The target was a NET domain-containing protein from a viral metagenome, possibly just one domain of the full protein. The site was a mostly helical surface, faced by two helices of a 66-residue minibinder.

Target sequence: MKSPTEIEKYFDSPENMHELINYLQDEYFNSIDIQASLFRGGDLSDIVQLRKTLDELTGIYMDLNVYYKISETIKKNREIGHFISKKIEIENKGEKFTSTPIEKEASNVVANERKIRNIILGKLESCMQGISSAQSDLKNATMEGVNR

Starting binder: MKTERIEKLLAEHSKLYKELFKALSNRSSSGDAFKKSDELDKEFTKVHKELMKAAREDDDDDEDDE

Predicted structure:
Amino acid sequence: MKSPTEIEKYFDSPENMHELINYLQDEYFNSIDIQASLFRGGDLSDIVQLRKTLDELTGIYMDLNVYYKISETIKKNREIGHFISKKIEIENKGEKFTSTPIEKEASNVVANERKIRNIILGKLESCMQGISSAQSDLKNATMEGVNR
Amino acid sequence: MKTERIEKLLAEHSKLYKELFKALSNRSSSGDAFKKSDELDKEFTKVHKELMKAAREDDDDDEDDE
């Protein structure tokens, strides 16, 4: 798992942000997709495999939740920083400040950061769905064993 | 421009940003560490919204409104 400071450095350029997506794909997203497809494939009554899937998805969720919070926080900080900086610049020149164009500009400046946050959020949601399904299937498999 | 209010909110925003990154680095093993980062995230988001609101309220196009 990379530290918050290591993750923050990936936001220094569009090239580094692309590398972050590739890192997340390799280390986390591929595993989520594999585990999620097992539930779509249908017949998971293997308690050992269900426990393994639950443990894997739980570990991935905890790491990605941190990365989501980092990306959201960076996006917010850069967006407000741009807005306030432009506001101060315009007012120091004695010019008319109009908030809507500058707010739209700030939103566009952080488009890549927003994309990364949204990708991570979508994978977190998939991961949580897989965790819930694994917990339900484990409960059912365990109850079946007890009743027999 | 309500410079004092915006400067106060910017200072708090920057402080919470640093505290949140520190809390996320310390998420190692305890539910208390995870709970701390969630509390800081909520505070940061609140201050972020207040800062945006304060900055928008200085809009020159809205200056003549009652």

All structures and binding effects here were computed, and none was measured. Each mutant was made from the best design so far, the parent, and compared with it. Mutations are always in the binder, and target residues are labelled as such.

F44→L, in helix 2, was flagged as probably far looser than the parent. The phenylalanine had lain against target T73 and K76, whereas leucine reached only T73. The broad ring may have been needed to cover the lysine's hydrocarbon stem. The mutation was dropped.

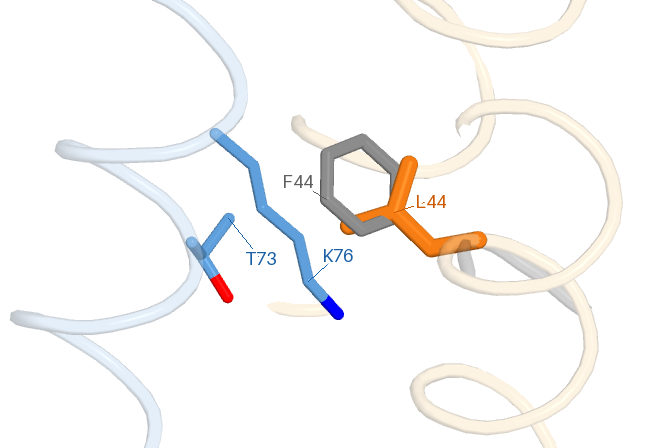
F44→L beside target T73 and K76, with the old side chain in gray, the new one in orange and target residues in blue. The close-ups each come from a single predicted structure, whose polar contacts are dashed; the discussion ignores those that don't recur across predictions.

The predicted consequence of H48→N, one turn further along, was stronger binding. Histidine had rested against target K76 and I80. Asparagine gave up I80 but stayed against K76 and hydrogen-bonded to its backbone, while binder M52 picked up target F83. The compact amide plausibly suited that backbone group better than the ring did. This became the parent.

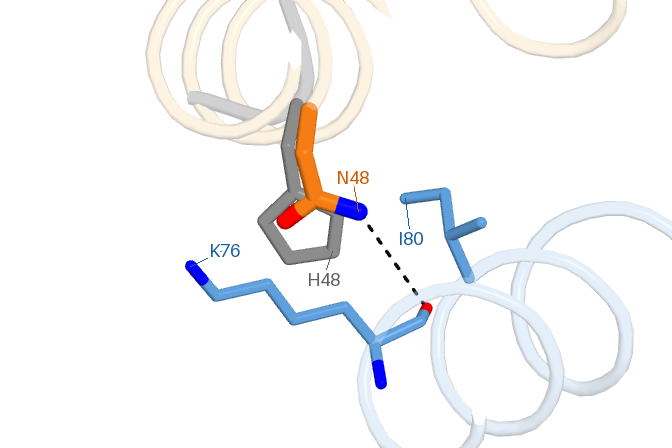
H48→N with target K76 and I80.

F21→H/M52→L came out as affinity-reducing in the prediction. In helix 1, F21 had nestled among target P4, E8, I70, T73 and I74. Histidine touched P4 and T5 and hydrogen-bonded to E8, but left I70, T73 and I74. L52 kept methionine's partners, target I80 and F83, and added E103. Lost hydrophobic contact at 21 seemed the likelier cost, though this pair could not separate the mutations. Neither was kept.

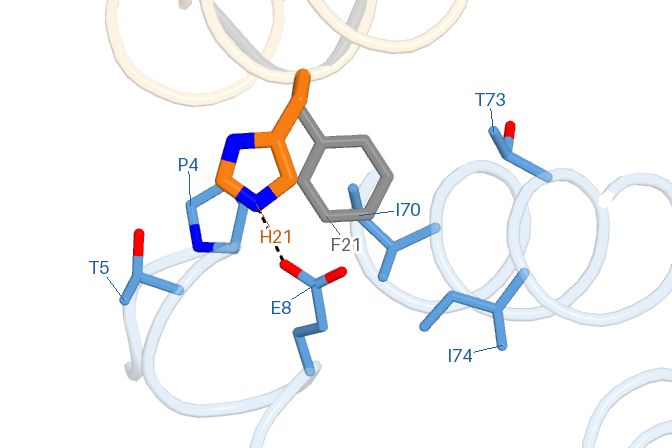
F21→H among target P4, T5, E8, I70, T73 and I74.

With T3→L/F21→M, modelled binding improved. Position 3 had no lasting target contact before or after. Methionine retained all of phenylalanine's partners, and binder L24 and H13 gained target I70 and I80, respectively. A flexible, nonpolar chain may have let the helix settle more closely, but neither mutation was tested alone. Both were carried forward in the new parent.

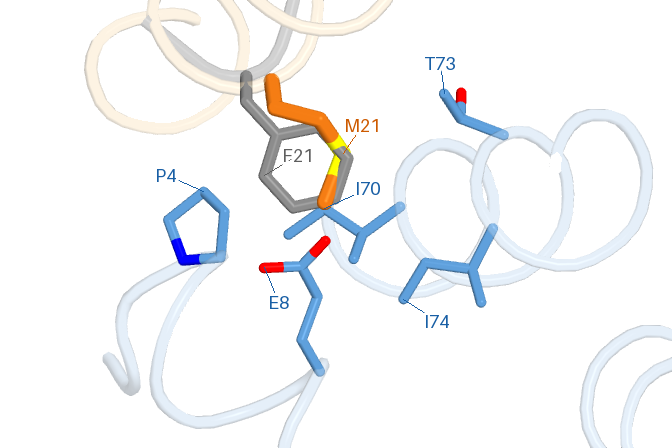
F21→M among target P4, E8, I70, T73 and I74.

E66→D was probably indistinguishable from the parent in predicted affinity. It shortened the binder's last residue while keeping its charge, and neither version held on to the target. The parent stayed.

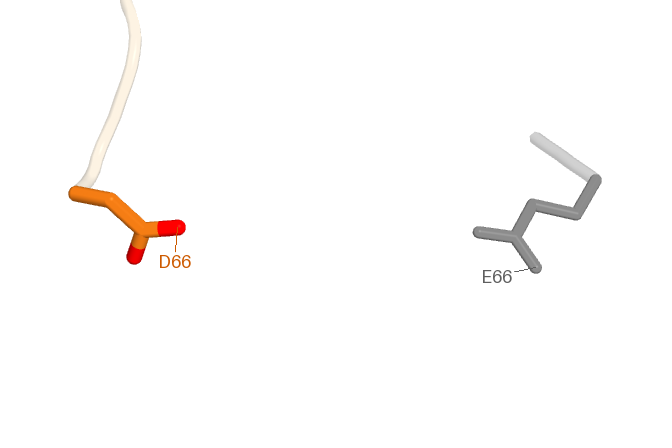
E66→D, with the old binder overlaid on the new pose and no target residue near enough to draw.

S14→Q/S28→L, both in helix 1, greatly weakened computed binding. S14 had made no stable contact, and glutamine only grazed target N77. S28 had brushed target M62 and V66, while leucine pressed against V66 and Y67. Meanwhile binder R27 lost its hydrogen bond to target N65 and its contact with K69. Either larger side chain might have disturbed the fit, and both were discarded.

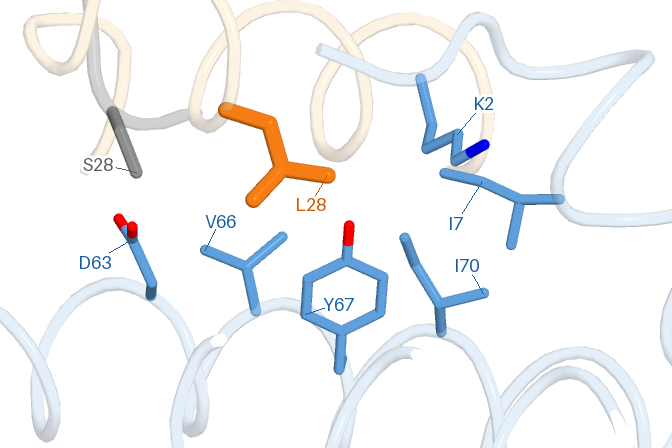
S28→L near target D63, V66, Y67 and I70, with the old binder overlaid on the new pose.

S28→L/E66→D was also predicted to be strongly affinity-reducing. Leucine again met target V66 and Y67, R27 again lost target N65, and binder M21 lost target E8. Since E66→D alone had been neutral, S28→L was the likely cause. Its bulk may have wedged this end of the helix out of place despite the added hydrophobic contact. The parent was retained.

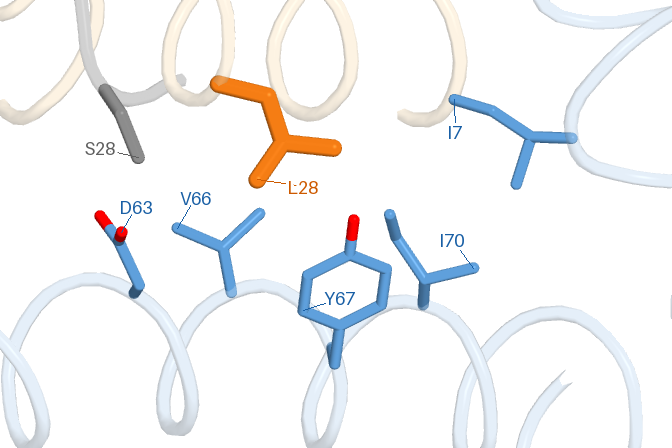
S28→L near target I7, D63, V66, Y67 and I70, with the old binder overlaid on the new pose.

For A55→G, near the end of helix 2, predicted binding held. Removing the methyl group cost the nonpolar contacts with target F83 and K87, but the backbone hydrogen bond to K87 survived. Binder I6 and L10 gained target K87 and I84, perhaps compensating. With no clear gain, alanine stayed.

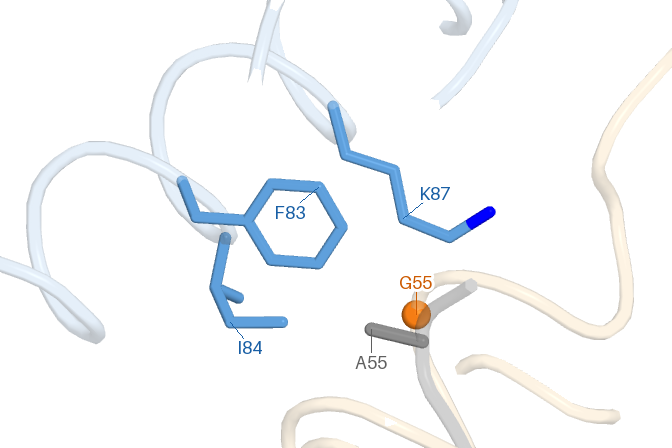
A55→G beside target F83, I84 and K87.

D41→H, in helix 2, was expected to bind about as tightly as the parent. Aspartate had formed a salt bridge with target K69. Histidine stayed against that lysine and hydrogen-bonded to target E72 instead, apparently an even trade of polar partners. It was not adopted.

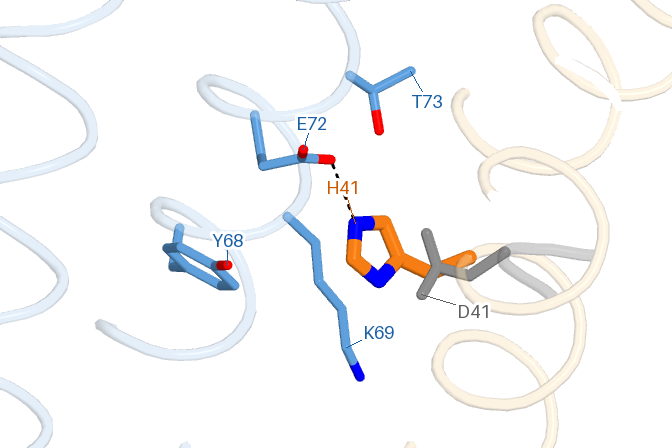
D41→H with target Y68, K69, E72 and T73.

The computed effect of T45→D was weaker binding. Threonine's hydrogen bond to target K76 became a salt bridge, but binder N48 lost its bond to the backbone of that same lysine. The new charge pair may have upset the arrangement around K76, and exposed salt bridges often gain little because they compete with water. Threonine stayed.

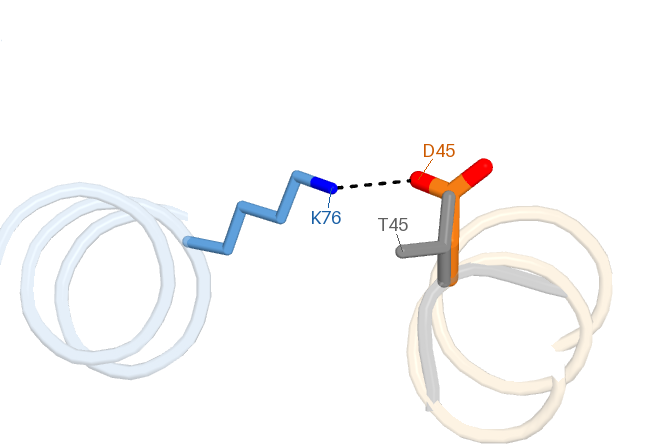
T45→D beside target K76.

Y17→W, in helix 1, was sharply affinity-reducing in the model. Tyrosine had hydrogen-bonded to target E8 while lying against T73 and N77. Tryptophan is bulkier and lacks the hydroxyl, either of which could have mattered. The mutant could not be placed reliably, so its contacts offered no explanation, and it was dropped.

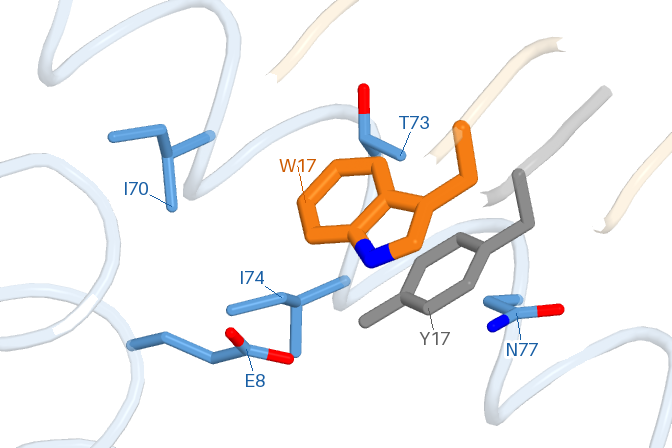
Y17→W near target E8, I70, T73, I74 and N77.

With M52→L/E66→D, modelled binding was preserved. Leucine again kept target I80 and F83 and added E103, while the tail residue remained free. Either hydrophobic side chain seemed to serve at 52, which pointed more firmly to F21→H as the cause of the earlier loss. The parent was unchanged.

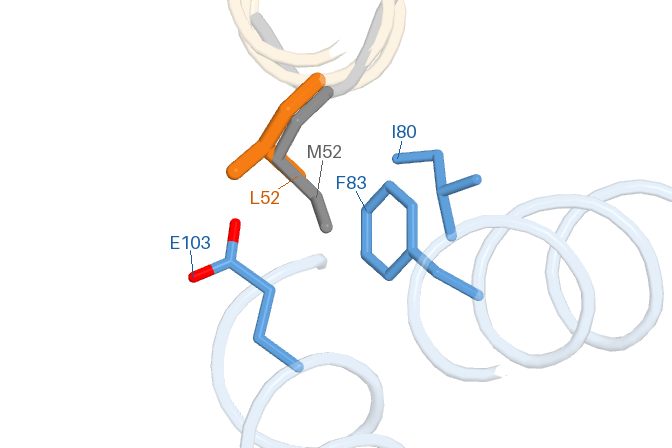
M52→L with target I80, F83 and E103.

A55→G/E66→D was probably level with the parent in computed affinity. As before, glycine lost target F83 but kept the backbone bond to K87, and D66 found no partner. Two individually neutral mutations remained neutral together, and neither was carried forward.

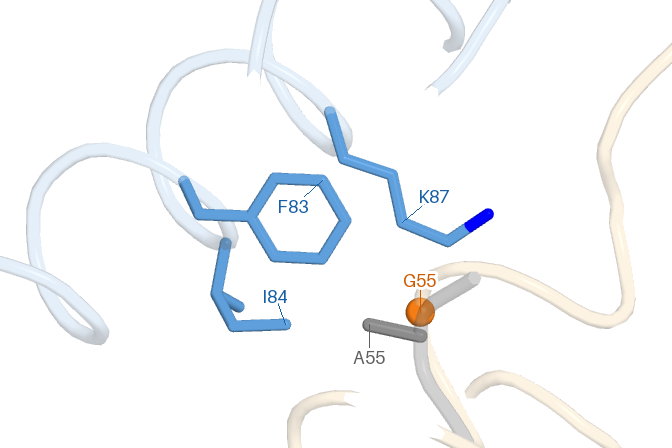
A55→G beside target F83, I84 and K87.

R56→E, at the end of helix 2, weakened predicted binding. Arginine had formed a salt bridge with target E103. Glutamate touched target F83 and S99 but put a negative charge near E103, so attraction presumably turned into repulsion. Arginine stayed.

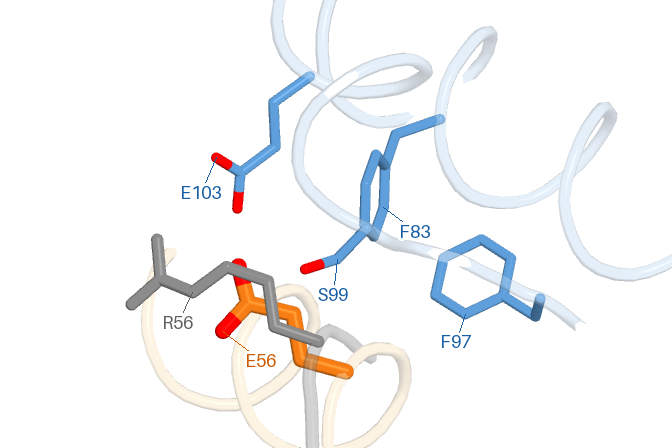
R56→E with target F83, F97, S99 and E103.

L24→P, in helix 1, was predicted to lower affinity. Leucine had leaned on target K69 and I70, whereas proline made no lasting contact. The binder shifted, its M21 losing target I70 and T73 and its S25 losing target P4. Proline lacks the backbone NH that a helix relies on, so distortion probably added to the loss of the leucine side chain. It was discarded.

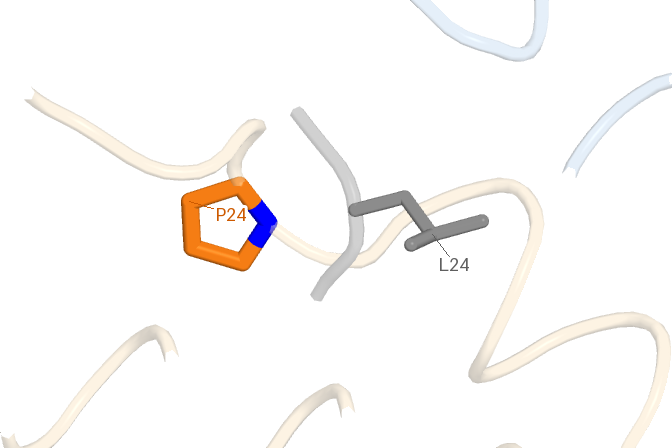
L24→P, with the old binder overlaid on the new pose and no target residue near enough to draw.

With Y17→L, modelled binding became much worse, and the parent stayed. Leucine could provide neither tyrosine's hydrogen bond to target E8 nor its flat ring against T73 and N77, and again no trustworthy placement emerged. With both a larger and a smaller replacement faring badly, tyrosine's particular shape and hydroxyl seemed to matter more than hydrophobicity alone.

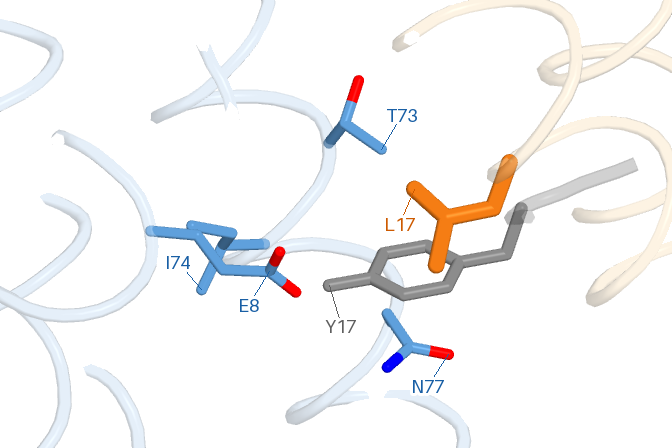
Y17→L near target E8, T73, I74 and N77.

The best design overall carried T3→L/F21→M/H48→N. It was predicted to bind far better than the starting binder, with a confidently modelled interface.

Final binder: MKLERIEKLLAEHSKLYKELMKALSNRSSSGDAFKKSDELDKEFTKVNKELMKAAREDDDDDEDDE

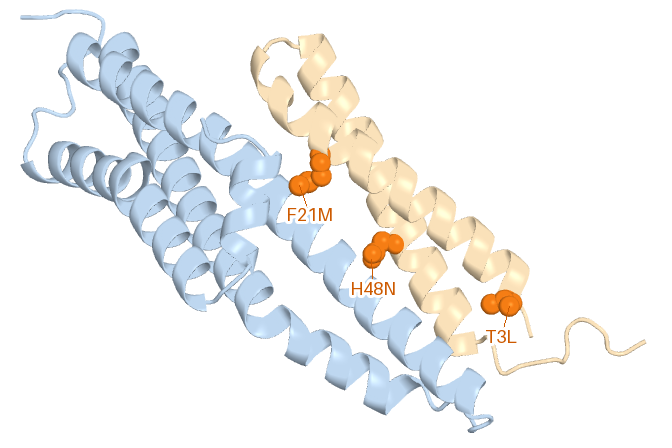
The final complex, with the target in pale blue, the binder in pale orange and the side chains changed from the start as orange spheres.

On helix 1, the predictions favored tyrosine at 17, reaching target E8 across T73 and N77, and a nonpolar side chain at 21 against target I70, T73 and I74, with methionine in the best design. They also favored leucine at 24 and a small serine at 28. On helix 2, they favored surrounding target K76 with an aromatic ring at 44, a neutral hydroxyl at 45 and an amide at 48 to reach its backbone. Methionine or leucine at 52 suited target I80 and F83, and a positive charge at 56 suited target E103. Binder positions 41, 55 and 66 tolerated the changes tried.

The changes to avoid, on these predictions, were replacing Y17, shrinking F44, and introducing histidine at 21, proline at 24, bulk at 28 or an acid at 45 or 56. An extra contact or salt bridge was no guarantee of a predicted gain, particularly when neighboring residues lost their own partners.